The target is a bacterial pyridoxamine 5'-phosphate oxidase N-terminal domain-containing protein.

Target sequence: MSKIYDFLTEAKFFFIATNDGDQPKLRPFGSHIEMDGKIMFAVGDQKAVYKQMLANPLCEIAACKPDGVWLRYTGKIVFDDEPEYLEAMYATSPLLKEIYNEKTGFKMKIFHLEDATAFIMPPIGEPEKLL

Starting minibinder sequence: SNAAFEDGVEADLSKLTDLQKIVYVLIKMLRKFLKRKGLLGLYPEVKKILVKYKDDKDKLIEELSKVAARAKKNPAKYGDYYYFIMFMVIILAQ

Structure prediction before any mutation:
Amino acid sequence: MSKIYDFLTEAKFFFIATNDGDQPKLRPFGSHIEMDGKIMFAVGDQKAVYKQMLANPLCEIAACKPDGVWLRYTGKIVFDDEPEYLEAMYATSPLLKEIYNEKTGFKMKIFHLEDATAFIMPPIGEPEKLL
Amino acid sequence: SNAAFEDGVEADLSKLTDLQKIVYVLIKMLRKFLKRKGLLGLYPEVKKILVKYKDDKDKLIEELSKVAARAKKNPAKYGDYYYFIMFMVIILAQ
């Protein structure tokens, strides 16, 4: 697993910033997988954040550990349609399967970041560039 | 109506709002989780929050966050419960 994946796992929760026109919006995420060299995330197709991603794919992810070390992971959202990514996300986060199904009518969308940069930001000293 | 959210009821989800569908699923999964963890005594309080605020996402997040904060004070007993409540908050807040 990549350093970015491991950092997100240790942080447990992380925030993804998107653009609502000129207004930045943030919300928490808590699920991720890594397959085929891509770190992937999940969003419901009924969520305002999904519509924001479609209108403007630029985003930034921040995750912070209790010791104050944090990740800044910035890039362009690209959606992944492969069924095996959906199944891997459900295996990792089973509650998502109970929400995103034919009975509810909600669909889960999987995405990763392209043209990305990533930094581990210590409280003191130089950032570590990961991408 | 609160009838769809009573224990043992298989609701017609087509009659629920998007938020109410999420609340319906969360109630079912909460009960199952708490039963499996031997913590079913915690179910009535959290269910009351979910049903009372089934139409008010901000109140749901606020009240569930208070439940999570209390659970965090005893991680040996309530660690898994804390993370389950926080995952519900994340689903609502996302």
């Amino acid at each position: 697993m990549s350093k970015i994946y491991d950092f997100l796992t240790e942080a447990k929760f992380f925030f993804i910033a998107t653009n609502d026109g000129d207004q930045p919006k943030l919300r928490p995420f808590g699920s991720h997988i890594e397959m085929d060299g891509k770190i992937m995330f999940a969003v419901g197709d009924q969520k305002a954040v999904y519509k924001q991603m479609l209108a403007n794919p630029l985003c930034e992810i921040a995750a912070c550990k209790p010791d104050g070390v944090w990740l800044r992971y910035t890039g362009k959202i690209v959606f992944d349609d492969e069924p095996e990514y959906l199944e891997a996300m459900y295996a990792t986060s089973p509650l998502l399967k109970e929400i995103y199904n034919e009975k509810t009518g909600f669909k889960m969308k999987i995405f990763h970041l392209e043209d990305a940069t990533a930094f581990i930001m210590p409280p003191i000293g130089e950032p570590e560039k990961l991408l | 109506s609160n009838a769809a959210f009573e224990d043992g009821v298989e609701a017609d989800l087509s009659k629920l709002t998007d938020l109410q569908k999420i609340v319906y699923v969360l109630i079912k999964m909460l009960r199952k989780f708490l039963k499996r963890k031997g913590l079913l005594g915690l179910y009535p309080e959290v269910k009351k929050i979910l049903v009372k605020y089934k139409d008010d996402k901000d109140k749901l997040i606020e009240e569930l966050s208070k439940v999570a904060a209390r659970a965090k004070k005893n991680p040996a007993k309530y660690g898994d419960y804390y993370y389950f409540i926080m995952f519900m908050v994340i689903i609502l807040a996302q």

Every structure and binding effect here comes from computed models of the complex, and none has been measured.

We begin with L42A, in the binder's second helix, where the leucine has no consistent contact with the target. Applied to the starting design, the substitution is predicted to be binding-neutral. Alanine finds no partner either, so this position probably matters little to the interface. The start remains our incumbent, the best design so far.

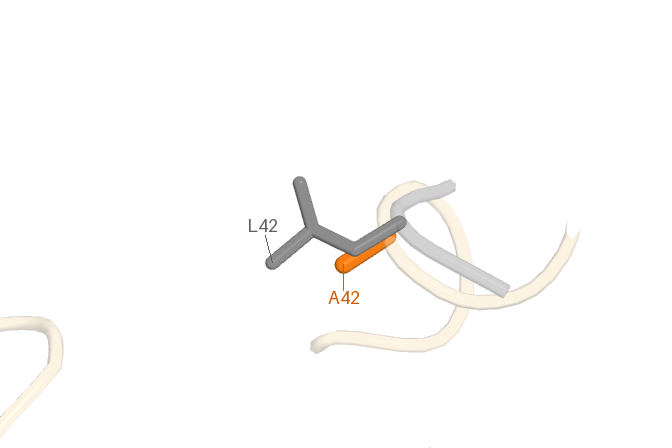
L42A, with no target residue near enough to draw; close-ups show the old side chain in gray, the new in orange and target residues in blue. Only one of the repeated predictions is pictured each time, with dashes for its possible hydrogen bonds; a bond that most other predictions lack is treated as absent in the text.

Next is K21I, in helix 1, where the lysine hydrogen-bonds to the backbone of target Thr104 and rests against Phe106. With isoleucine, modelled binding holds steady. The hydrogen bond goes, but the new side chain lies against both target residues, and that packing may make up the difference. We keep the incumbent, as we do after any tie.

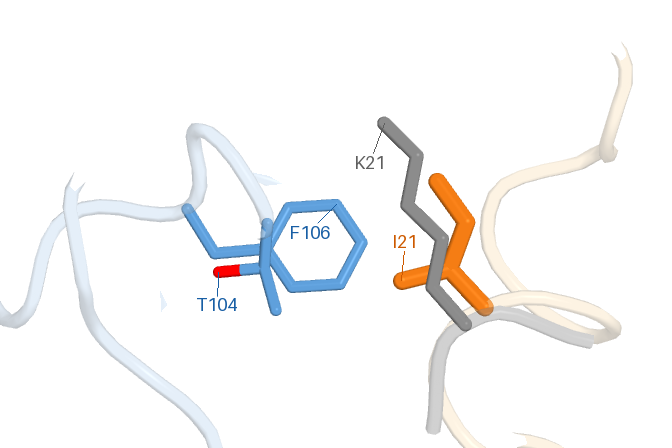
K21I beside target Thr104 and Phe106.

L92Y changes a helix 4 leucine that only grazes target Lys47. This variant is predicted to lower affinity. Tyrosine makes the same glancing contact, while binder Gln94 loses target Arg27 and picks up Lys47. Perhaps the larger ring disturbs the seating of the binder's tip, and we stay with leucine.

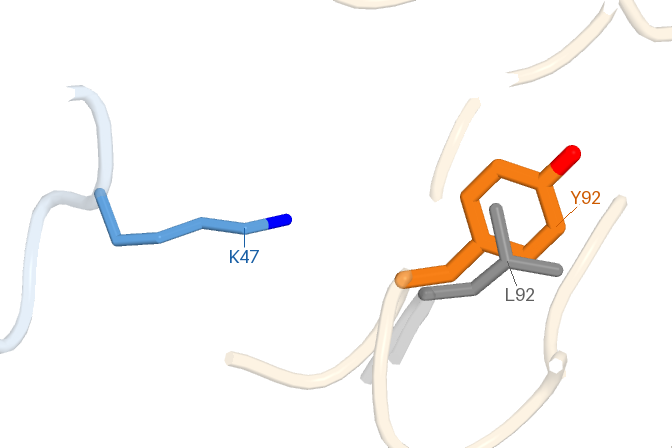
L92Y near target Lys47.

Q94I takes us to that tip, the binder's C-terminal residue. The glutamine sits against target Arg27, Phe29 and Val43 and hydrogen-bonds to the backbone of Ala42, all in strands. Applied to the incumbent, Q94I strongly disfavors predicted binding. The model yields no reliable placement, so we have no contacts with which to explain the loss.

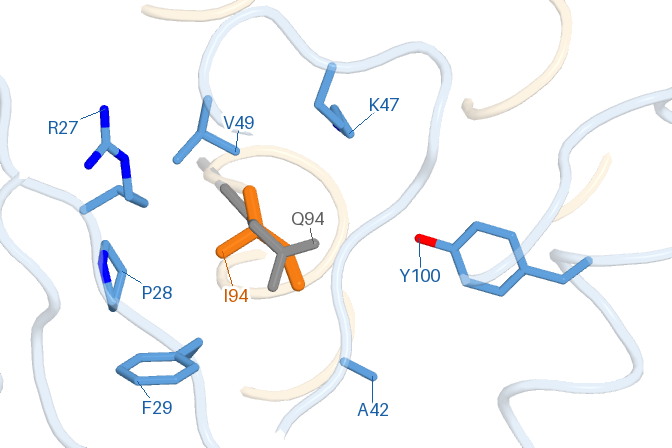
Q94I among target Arg27, Phe29, Ala42 and their neighbors.

In the next round, Y82V removes a helix 4 ring that just brushes target Phe13. Computed binding stays about level. Valine makes no lasting contact, and binder Tyr83 and Met86 also let go of target Phe13, which suggests that this patch tolerates some loosening.

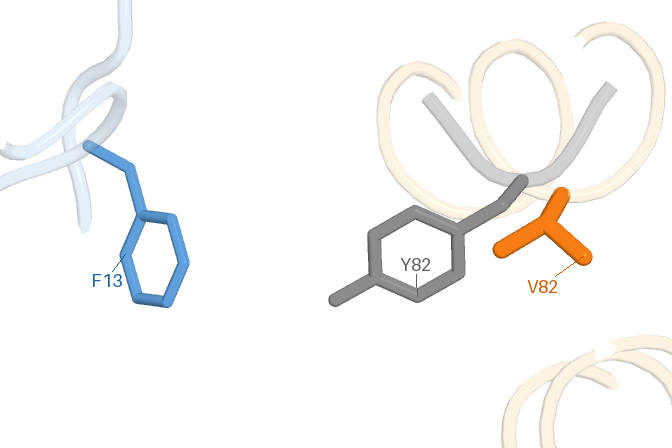
Y82V near target Phe13.

D18P replaces a helix 1 aspartate that leans on target Phe106. The model classes this variant as affinity-preserving. Proline leans on the same ring, so the contact seems not to depend on a negative charge.

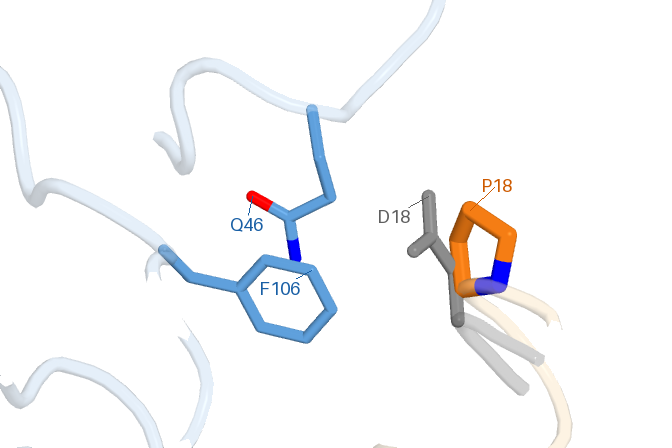
D18P with target Gln46 and Phe106.

Q94F puts an aromatic ring where glutamine meets the target strands and bonds to the Ala42 backbone. The substitution is predicted to disfavor binding heavily. Phenylalanine keeps target Arg27, Phe29 and Val43 and adds Val49, but the hydrogen bond is gone. Extra hydrophobic contact apparently cannot replace glutamine's fit.

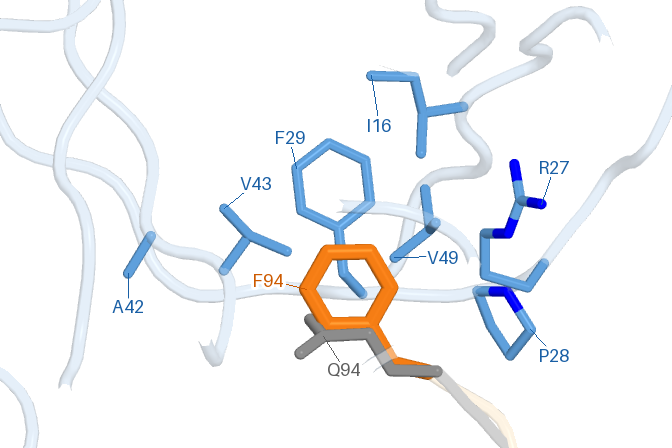
Q94F among target residues including Arg27, Phe29, Val43 and Val49.

F84Y adds a hydroxyl to a helix 4 phenylalanine that has no regular target partner. Binding rises in the model, and this variant becomes the incumbent. The tyrosine only skims target Leu95. Elsewhere, binder Leu26 now meets that leucine, binder Lys21 settles against target Thr104, and binder Tyr83 shifts from target Phe13 to Lys12. The benefit may be indirect, through the way helices 1 and 4 sit on the target.

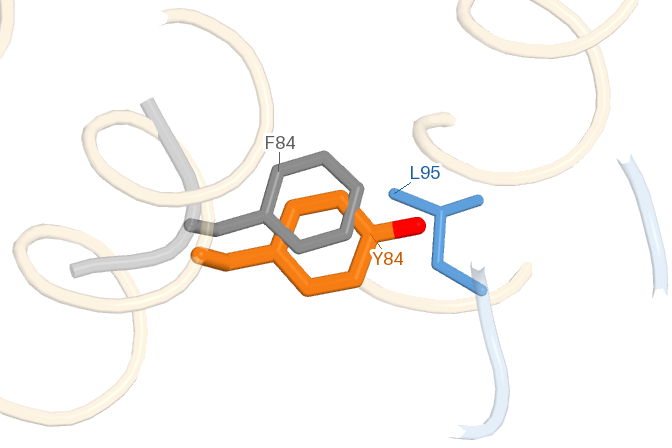
F84Y near target Leu95.

With Tyr84 carried forward, Q94W swaps the terminal glutamine, still bonded to target Ala42, for the largest side chain. The variant is predicted to lower affinity sharply. Tryptophan touches target Arg27, Phe29, Ala42 and Val43 without that hydrogen bond, and the backbone bond from binder Ile91 to target Lys47 disappears too. Its bulk probably displaces the end of the helix.

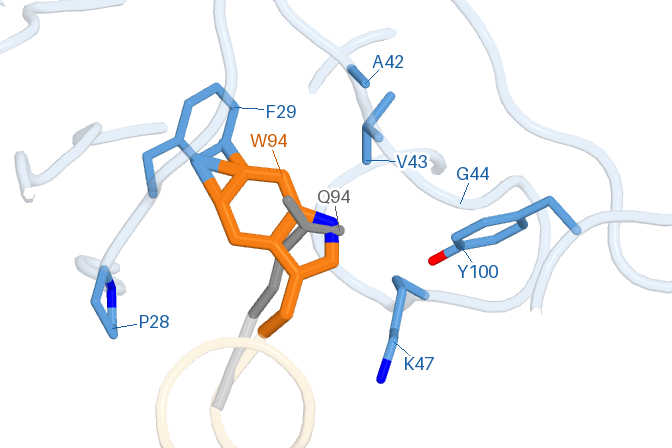
Q94W among target residues including Phe29, Ala42, Val43 and Lys47.

Q94Y offers a ring with a polar group in place of glutamine's strand contacts and hydrogen bond. On the incumbent, it strongly disfavors computed binding. Notice that tyrosine does bond to the target Ala42 backbone, yet binder Val25 loses target Ile99, and binder Phe87 loses target Ser93 and Leu96. So a hydrogen bond alone seems insufficient, and the site likely also needs glutamine's slim, flexible shape.

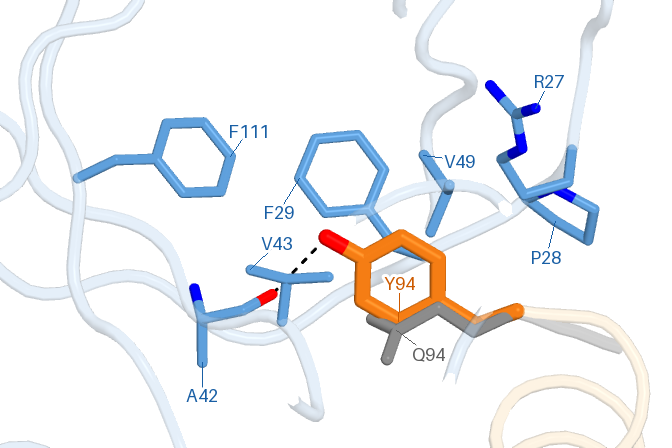
Q94Y among target residues including Arg27, Phe29, Ala42 and Val49.

I90R brings a charge to helix 4, where isoleucine nestles against target Phe13, Pro28, Phe29 and Gly30. Modelled binding drops steeply. Of those partners, arginine keeps only Pro28. A long, charged side chain is probably a poor match for this largely nonpolar patch.

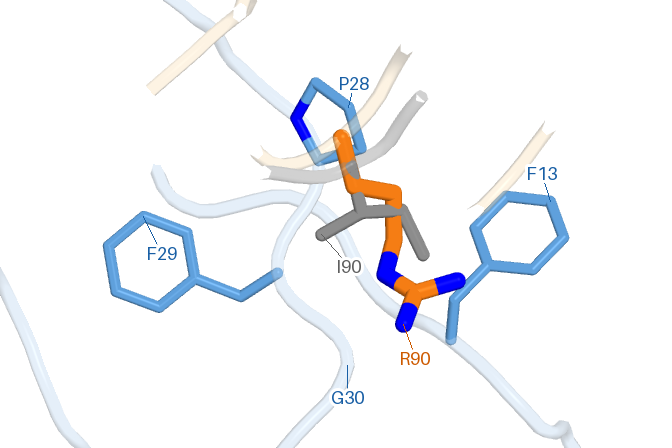
I90R with target Phe13, Pro28, Phe29 and Gly30.

L26M alters the helix 1 leucine that lies against target Leu95. This variant is predicted to enhance affinity, and it becomes the incumbent. Methionine itself touches Leu95 only lightly, but binder Ile22 gains target Ile99 and binder Met29 gains target Pro94. The flexible, unbranched chain may let helix 1 settle more fully along the target helix.

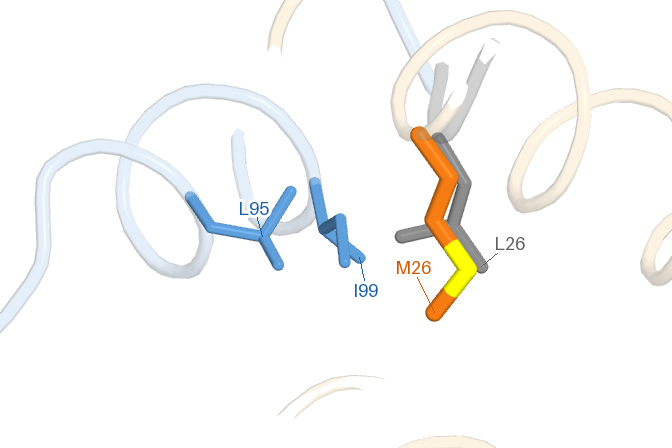
L26M beside target Leu95 and Ile99.

On this L26M/F84Y background, V25I adds one carbon to a helix 1 valine that contacts target Glu98 and Ile99. The substitution is binding-neutral in the prediction. Isoleucine keeps both partners and adds none, so there seems to be room for the carbon but little reward. Valine stays.

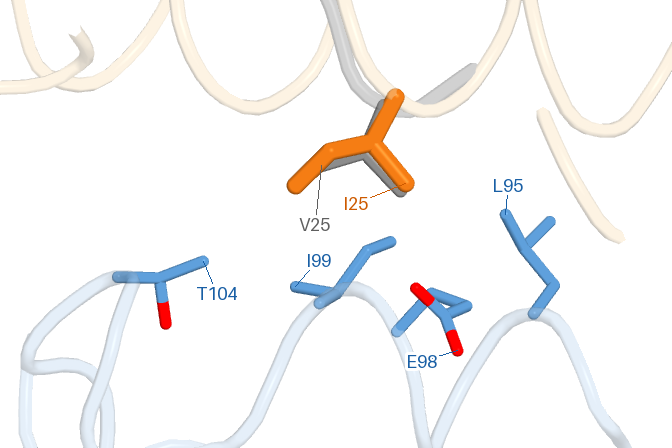
V25I with target Leu95, Glu98, Ile99 and Thr104.

V25F places a much larger group at that same contact with target Glu98 and Ile99. Computed binding falls a long way. The ring keeps Glu98 but trades Ile99 for Thr104, which binder Leu13 loses. Farther off, binder Gln94 loses target Val43 and its bond to Ala42. Too much bulk here may tilt the whole binder.

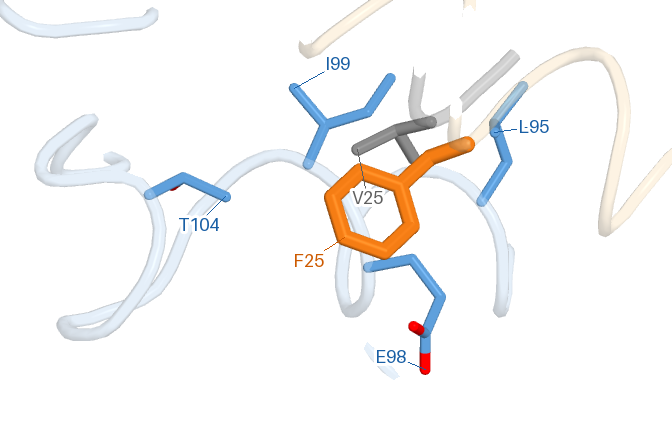
V25F with target Leu95, Glu98, Ile99 and Thr104.

Y84I replaces the helix 4 tyrosine at the fringe of target Leu95. The model marks this variant as strongly affinity-lowering. Isoleucine has no consistent target contact, binder Phe87 loses target Gly30, and binder Ile91 loses target Leu95 and Leu96. The ring probably supports the neighbors that do the touching.

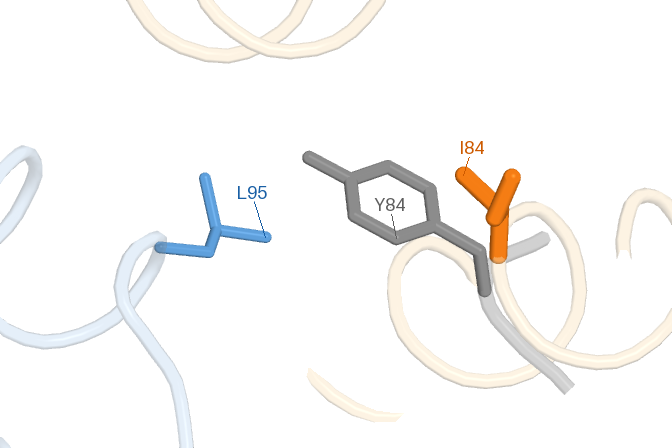
Y84I near target Leu95.

I90K returns to the isoleucine that covers target Phe13 and Pro28 through Gly30. Applied to the incumbent, it disfavors predicted binding. Lysine keeps Phe13 and Gly30 and hydrogen-bonds to the backbone of target Lys12, but gives up Pro28 and Phe29. The new polar contact apparently does not repay the lost hydrophobic packing.

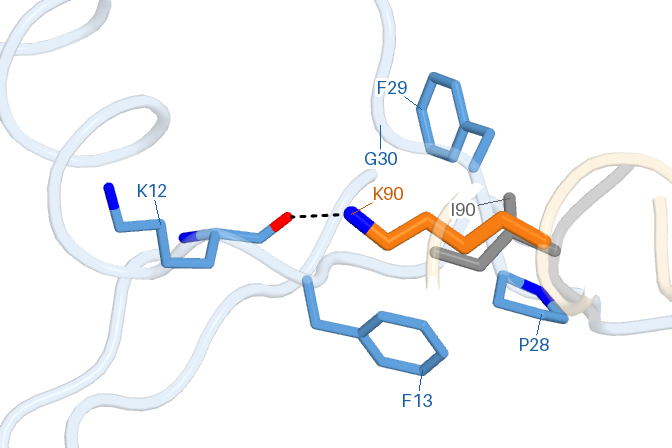
I90K with target Lys12, Phe13, Pro28, Phe29 and Gly30.

Y83W enlarges a helix 4 ring lying on target Lys12 and Phe13. Binding holds about steady in the model. Tryptophan keeps both contacts, although binder Met86 slips off target Phe13. Either ring seems to serve, and the incumbent keeps its tyrosine.

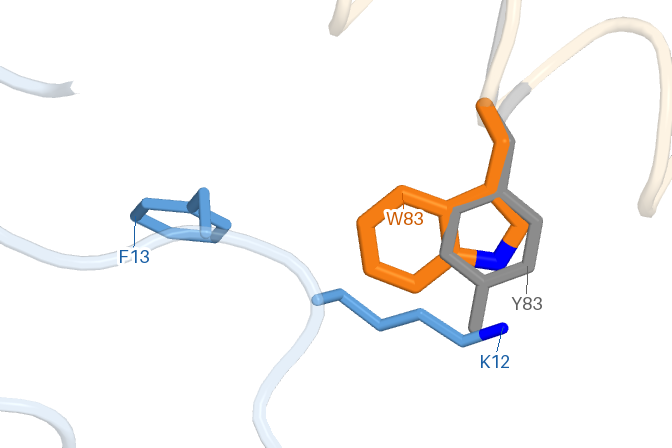
Y83W beside target Lys12 and Phe13.

M26V shortens the helix 1 methionine that lightly touches target Leu95. This variant is expected to lose a great deal of affinity. Valine's contact is just as light, but binder Phe87 loses target Gly30 and binder Ile91 loses target Leu95 and Leu96. A short, beta-branched residue may fail to support the helix arrangement that leucine allows and methionine improves.

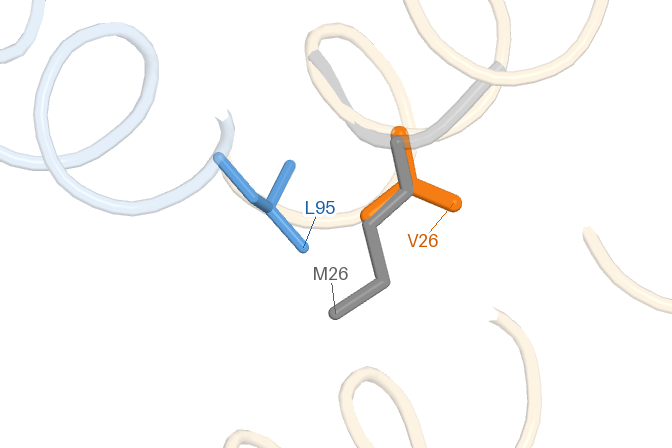
M26V near target Leu95.

I90Y tries an aromatic ring in isoleucine's seat on target Phe13, Pro28, Phe29 and Gly30. The substitution disfavors modelled binding. Tyrosine retains only Phe13 and Pro28, binder Ala93 comes off target Pro28, and binder Gln94 loses its bond to target Ala42. Like arginine and lysine, tyrosine may be too long and too polar for this spot.

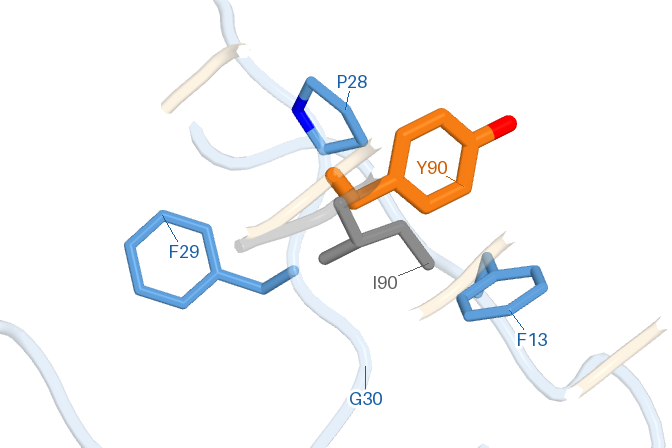
I90Y with target Phe13, Pro28, Phe29 and Gly30.

The best design of the series is therefore L26M/F84Y. Its predicted binding is far better than that of the start, and its interface is modelled with confidence.

Final sequence: SNAAFEDGVEADLSKLTDLQKIVYVMIKMLRKFLKRKGLLGLYPEVKKILVKYKDDKDKLIEELSKVAARAKKNPAKYGDYYYYIMFMVIILAQ

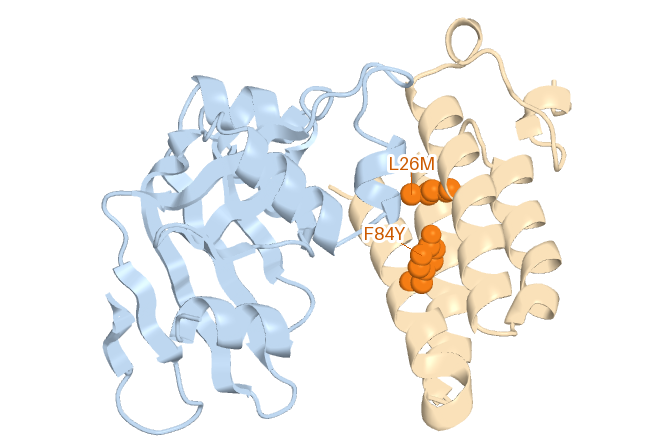
The final complex, with the target in pale blue, the binder in pale orange and the L26M/F84Y side chains as orange spheres.

So what does this target want? The predictions favor two binder helices working together. On helix 4, Phe87 and Ile91 present hydrophobic side chains to target Leu95 and Leu96, though neither was varied. Binder position 90 does best with compact, nonpolar isoleucine against target Phe13 and Pro28 through Gly30. Just past the helix, position 94 favors glutamine, slim and able to hydrogen-bond to the target Ala42 backbone. On helix 1, position 25 takes valine or isoleucine against target Glu98 and Ile99.

The predictions also favor methionine at binder position 26 and tyrosine at 84, which hardly reach the target but appear to position the residues that do. Binder positions 18, 21, 42, 82 and 83 each tolerate the one substitution tried. The choices the models discourage are rings or isoleucine at 94, long positive side chains or tyrosine at 90, phenylalanine at 25, tyrosine at 92, valine at 26 and isoleucine at 84.